The target was the protein-glutamate methylesterase of an Acidobacteriota bacterium.

Target sequence: MKHGRKSIIIIGSSTGGIKALKEIFNGFPLVDSSIIIVQHMPHFINRQIVHILSNNCSMEVQLAEHDQEIEPGTILIAPSERHLILLDNRKIALQDGPKVCFVKPSVDVCMLSAQQSSQVRFMGIILTGMGSDGTNGIQHMKKIGAKTIAQDKASSTIWSMPSNAIETGCVDLICTPEQISNNLINFCHGS

Starting minibinder: MDYDDLSEDEIYDELYEFYEDPYDFAVDEDLDEETIKLAKYNLDLMKTNKDIKALVDEFLENF

All structures and binding outcomes here were predicted, with no experimental measurements behind them.

## Candidate 1

E14K/F18L reduced predicted binding relative to the starting design, the first template. In that design, Glu14 hydrogen-bonded to the backbone of target His43 and Phe44, while Phe18 lay against target His40, Met41 and Pro42. The candidate could not be placed reliably, leaving either substitution a possible cause.

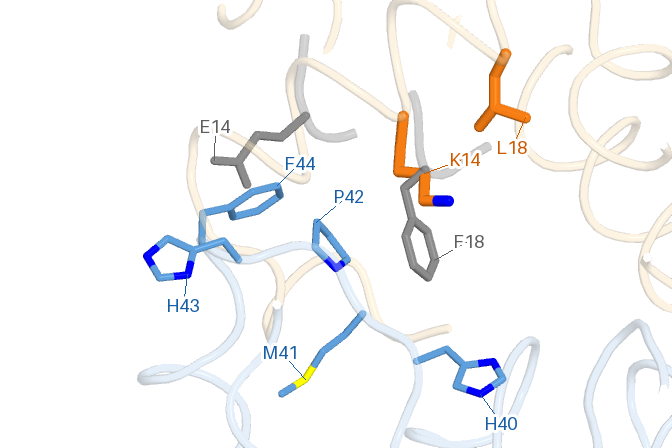
E14K/F18L overlaid on the template's pose near target His40 to Phe44, with old side chains gray, new ones orange and target residues blue. In every panel, a dashed line is a polar contact in that particular model; only those that persist from model to model count as bonds in the text.

## Candidate 2

L31E/A39F was predicted to strengthen binding and became the template. Ala39 had contacted target Met130, whereas the larger Phe39 reached target Thr15. Position 31 traded a glancing contact with target Met130 for one with Ser160. The added ring may have outweighed contacts lost at binder Phe25, Thr35 and Leu38, although it was never tested alone.

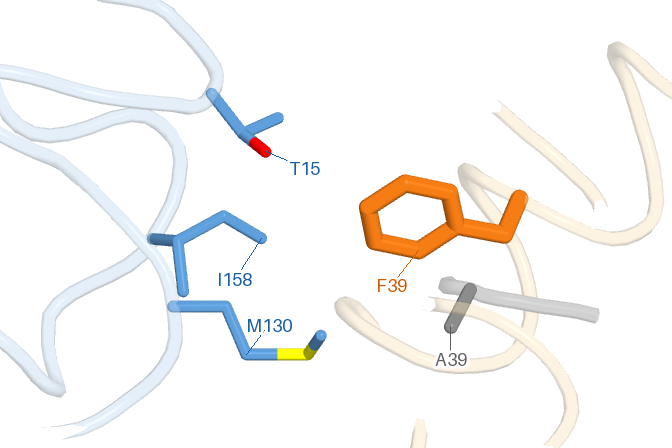
A39F with target Thr15, Met130 and Ile158.

## Candidate 3

I11F/F63M made a far poorer predicted binder, with no dependable pose. The template's Ile11 rested on target Phe44. Its terminal Phe63 touched target Thr15 and made backbone hydrogen bonds to Gly16, Gly17 and Ile18. Methionine retains those backbone groups, but perhaps the ring helped position them.

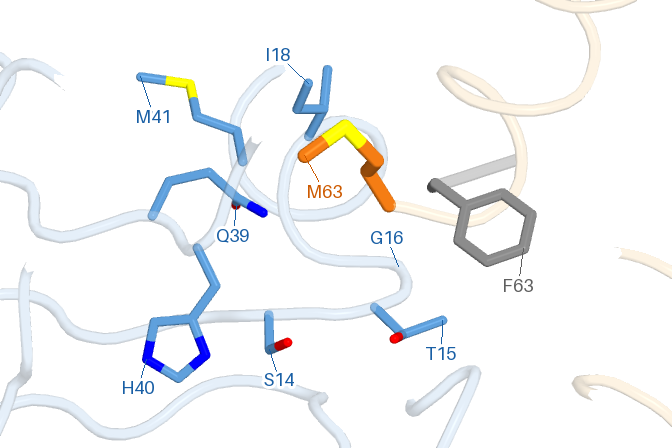
F63M beside target Ser14 to Gly16, Ile18 and Gln39 to Met41.

## Candidate 4

With L15F/L60Y, predicted binding fell sharply and the placement became uncertain. Binder Leu15 had met target Phe44, and Leu60 had met target Ile45 and Ile52. Both substitutions put rigid rings where leucines had fitted, possibly shapes these nonpolar patches could not accommodate well.

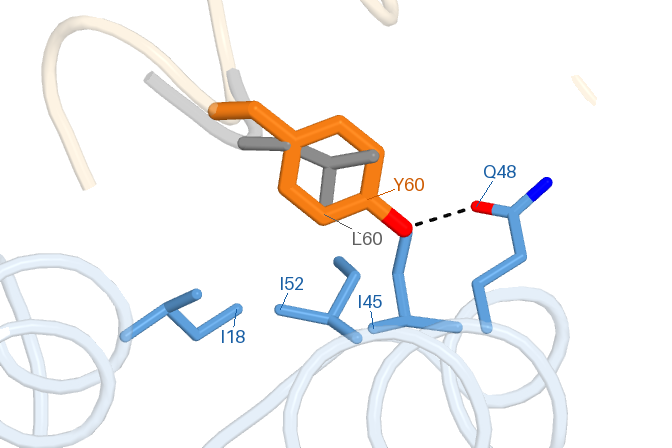
L60Y among target Ile18, Ile45, Gln48 and Ile52.

## Candidate 5

D4E/F18R was much less likely to bind, by the model, which settled on no clear pose. Glutamate kept the charge of Asp4, the salt-bridge partner of target Arg47. Arginine was the more drastic change, bringing charge to where Phe18 had covered target Met41 and Pro42, and so seemed the likelier cause.

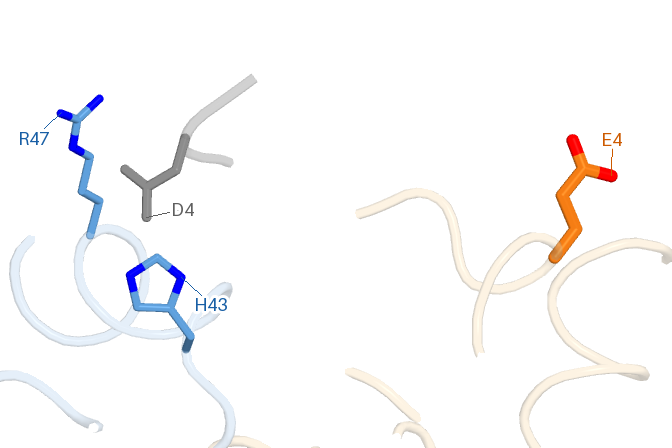
D4E overlaid on the template's pose near target His43 and Arg47.

## Candidate 6

L15M/F25I/L60F/F63S was predicted to weaken binding. It disturbed the template's contacts from Leu15 to target Phe44, Phe25 to Met130, Leu60 to Ile45 and Ile52, and Phe63 to Thr15. With so many changes and no trustworthy pose, the loss could not be assigned.

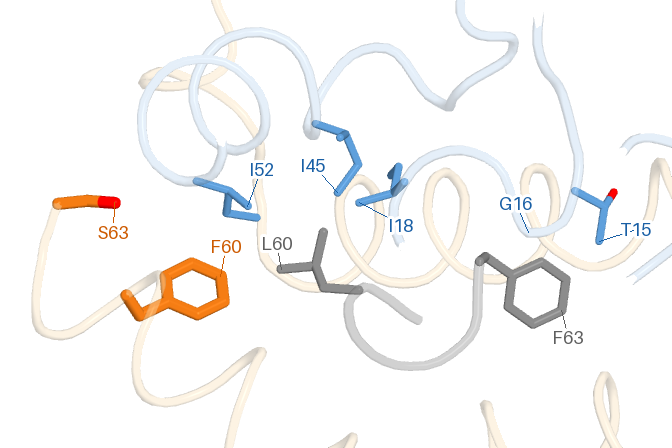
F63S and L60F overlaid on the template's pose near target Thr15, Gly16, Ile18, Ile45 and Ile52.

## Candidate 7

L38F improved predicted binding and was carried forward. Leucine, in the binder's second helix, had only grazed target Thr15, Thr157 and Ile158, while phenylalanine made full contact with them, apparently filling spare room. Binder Ala26 and Phe39 also gained contact with target Met130, and Phe63 with Ser14. The salt bridge from binder Asp4 to target Arg47 disappeared, suggesting it was dispensable.

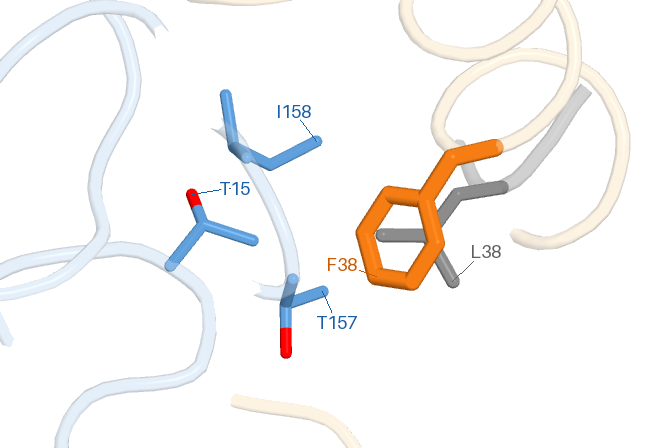
L38F with target Thr15, Thr157 and Ile158.

## Candidate 8

A26G greatly reduced predicted binding. The alanine methyl group had sat against target Met130, whereas glycine merely brushed target Cys101, Phe102, Val103 and Gly131. Contacts shifted elsewhere too: the binder gained salt bridges to target Arg47 and Lys99, but Tyr3, Phe18 and Glu31 lost packing contacts. Glycine probably both removed useful surface and loosened the first helix.

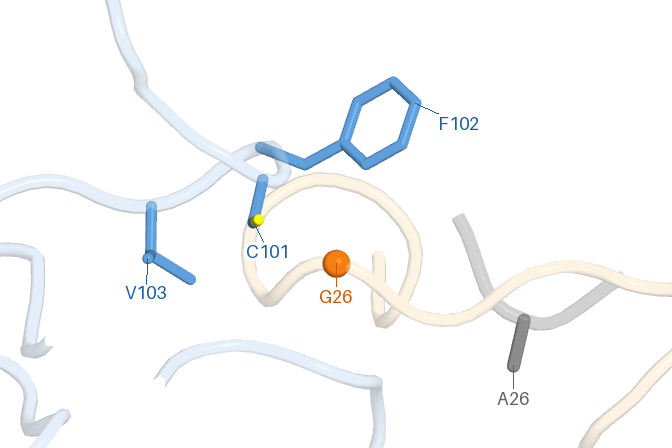
A26G near target Cys101 to Val103, with the old binder overlaid on the new pose.

## Candidate 9

E14K/L60I gave a better predicted binder and the next template. Lys14 kept the contact with target Phe44 while removing a negative charge near target Glu81, plausibly relieving repulsion. Ile60 stayed on target Ile45 and exchanged Ile52 for Gln48. Neither substitution was isolated, but lysine's tolerance here cast suspicion on F18L in the first candidate.

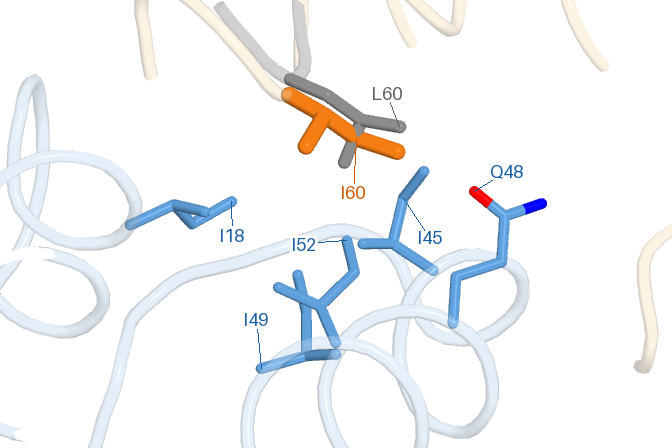
L60I among target Ile18, Ile45, Gln48, Ile49 and Ile52.

## Candidate 10

M1A/L15A was predicted to weaken binding severely, and its position on the target was unresolved. Binder Met1 had hydrogen-bonded to target His43 through backbone atoms, which alanine could also supply. Shortening Leu15 removed nonpolar bulk beside target Phe44, the more plausible explanation.

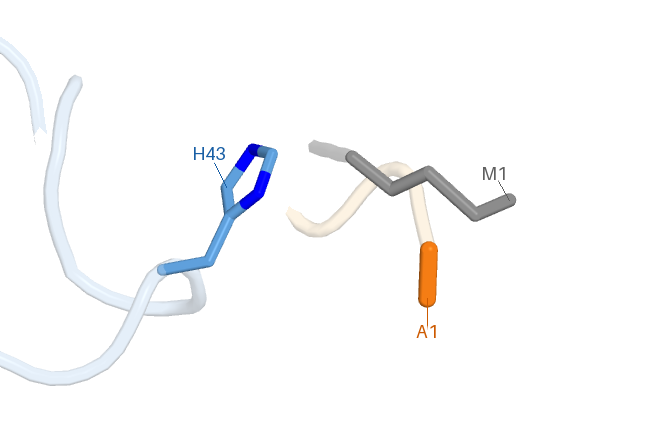
M1A beside target His43.

## Candidate 11

The model judged L6F/E31W/V56N/E61Q far less likely to bind and offered no reliable complex. Larger rings replaced Leu6, on target Phe44, and Glu31, on target Met130. Asparagine added polarity where Val56 had skimmed target Phe44 and Ile45, and glutamine removed the charge pairing with target Lys22. Any of these could have contributed.

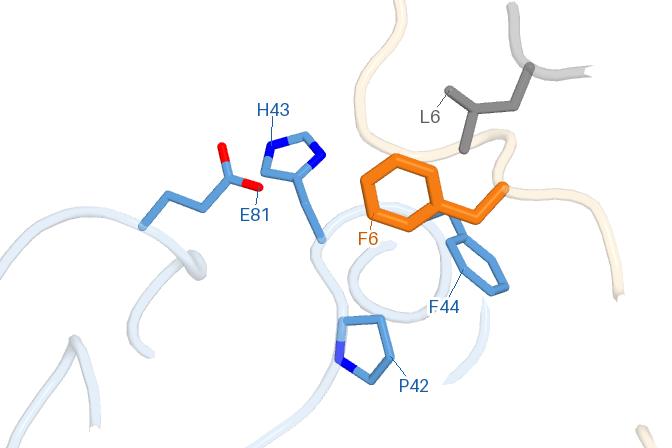
L6F overlaid on the template's pose near target Pro42 to Phe44 and Glu81.

## Candidate 12

D2S/F25M/A26G/F38H produced a much poorer predicted binder of uncertain placement. It removed Asp2's charge beside target Arg47, Phe25's ring on target Phe102 and Met130, and the phenylalanine covering target Thr15, Thr157 and Ile158. A26G had already been damaging alone, so little could be concluded about the others.

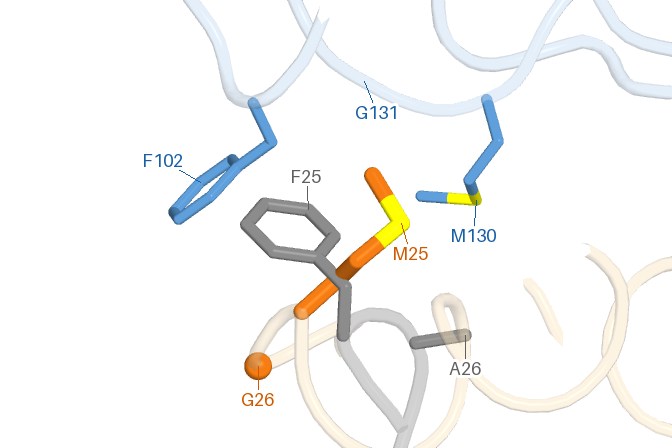
F25M and A26G overlaid on the template's pose near target Phe102, Met130 and Gly131.

## Candidate 13

F25Y left predicted binding essentially unchanged, and the template stayed. Tyrosine kept target Met130 but touched Gly131 instead of Phe102, and binder Asn62 lost a backbone hydrogen bond to target Gly16. The site seemed to accept either ring, with no evident benefit from the hydroxyl.

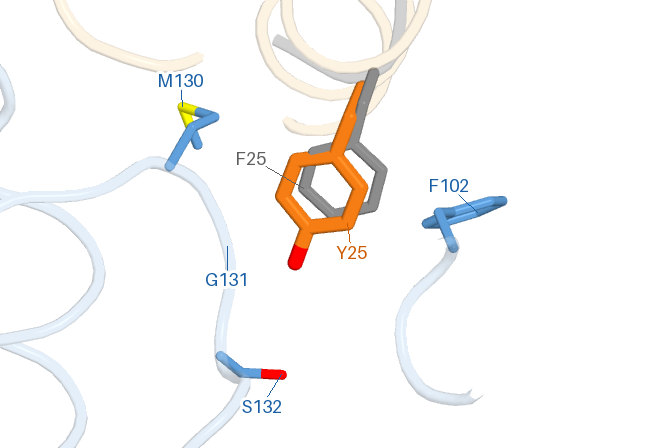
F25Y with target Phe102 and Met130 to Ser132.

## Candidate 14

Predicted binding dropped steeply with E29H, and no convincing pose remained. Glu29, in the binder's first helix, had made no persistent target contact, so the contacts did not explain this result.

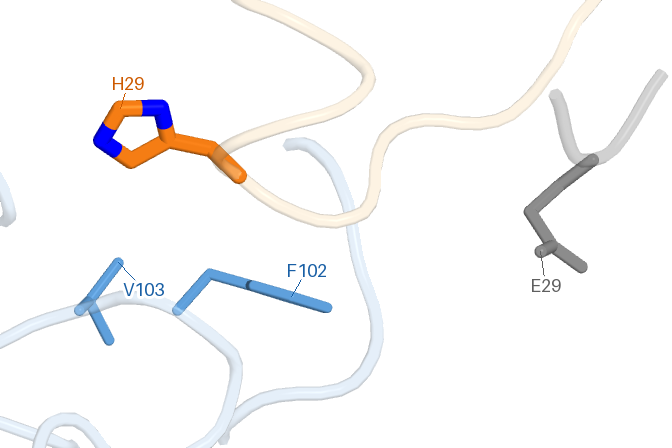
E29H overlaid on the template's pose near target Phe102 and Val103.

## Candidate 15

D5G/P22R/E61D/F63Y was more likely to bind, by the model, and replaced the template. Tyr63 preserved phenylalanine's packing and backbone bonds while adding hydrogen bonds to target Ser14 and Thr15. Arg22 kept proline's contact with target Met130 and added a hydrogen bond to the backbone of target Phe102. Asp61 maintained the salt bridge to target Lys22, and position 5 still had no lasting contact. Elsewhere, binder Asp4 engaged target His43 and Phe44, while Phe38 lost target Ile158. The new hydrogen bonds offered a plausible explanation, but no single substitution could be credited.

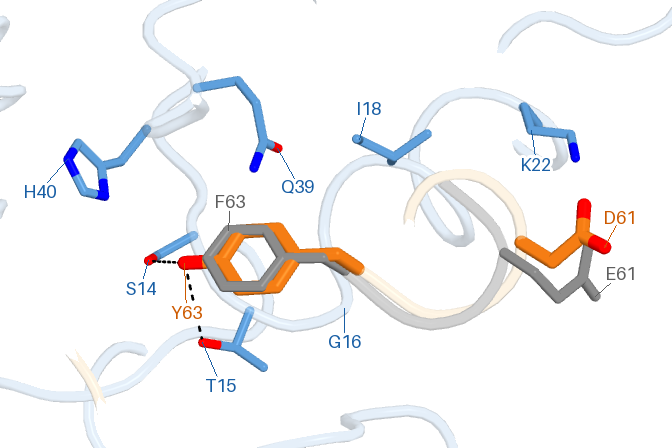
F63Y and E61D with target Ser14 to Gly16, Ile18, Lys22, Gln39 and His40.

## Candidate 16

F25M/E31S/I60Y/Y63E markedly reduced predicted binding. Ser31 lost glutamate's hydrogen bond to target Ser160 and scarcely reached Met130. Glu63 found new partners, including target Gln39 and Lys19, but gave up tyrosine's hydrogen bonds to target Ser14, Thr15, Gly17 and Ile18. Met25 retained target Phe102 and Met130, and Tyr60 touched the same residues as isoleucine. The changes at 31 and 63 therefore seemed the clearest losses, though none was isolated.

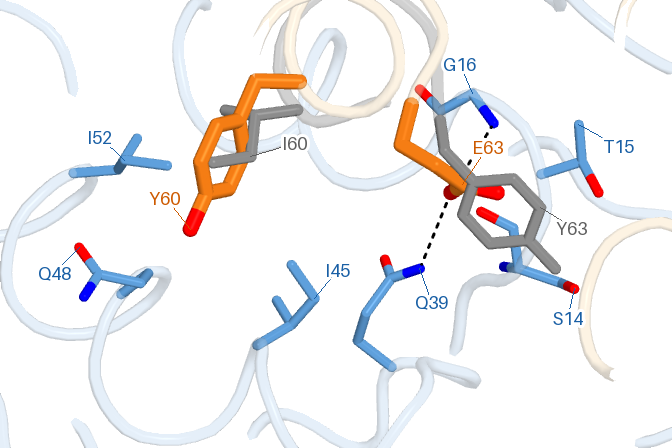
Y63E and I60Y with target Ser14 to Gly16, Gln39, Ile45, Gln48 and Ile52.

## What the predictions favored

The best design was candidate 15, a far better predicted binder than the start, with a confidently modelled interface. It carried D5G/E14K/P22R/L31E/L38F/A39F/L60I/E61D/F63Y.

Final sequence: MDYDGLSEDEIYDKLYEFYEDRYDFAVDEDEDEETIKFFKYNLDLMKTNKDIKALVDEFIDNY

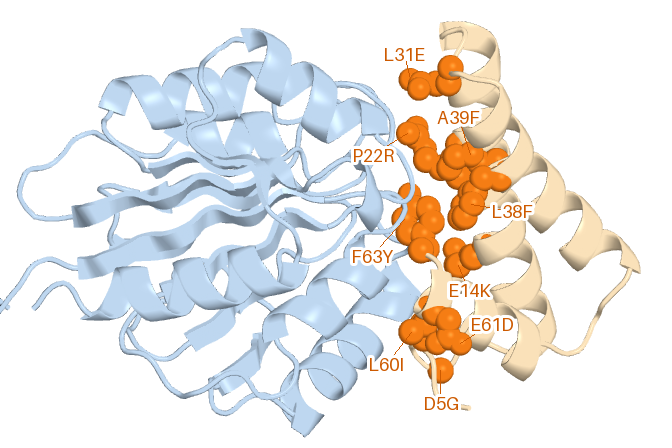
The final complex, with the target pale blue, the binder pale orange and side chains differing from the start as orange spheres.

The predictions favored nonpolar coverage of the target's Met41 to Ile45 region. Binder Tyr3, Leu6, Ile11 and Leu15 surrounded target Phe44, while Phe18 and Phe59 met target Pro42 and Ile60 lay on target Ile45 and Ile52. Around target Met130 and Thr15, the preferred binder had an aromatic ring at 25, alanine at 26, and phenylalanines at 38 and 39, with L38F the only gain shown in isolation.

Favored polar contacts joined binder Tyr63 to the target's Ser14 to Ile18 segment, Arg22 to the target's Phe102 backbone, Glu31 to target Ser160, and an acid at 61 to target Lys22. Lysine at 14 avoided placing a like charge near target Glu81.

The clearest things to avoid were glycine at 26 and histidine at 29. Replacing Leu15 or Phe18, putting a ring at 60, or removing the ring at 63 also always accompanied weaker predicted binding, although only in combination with other substitutions.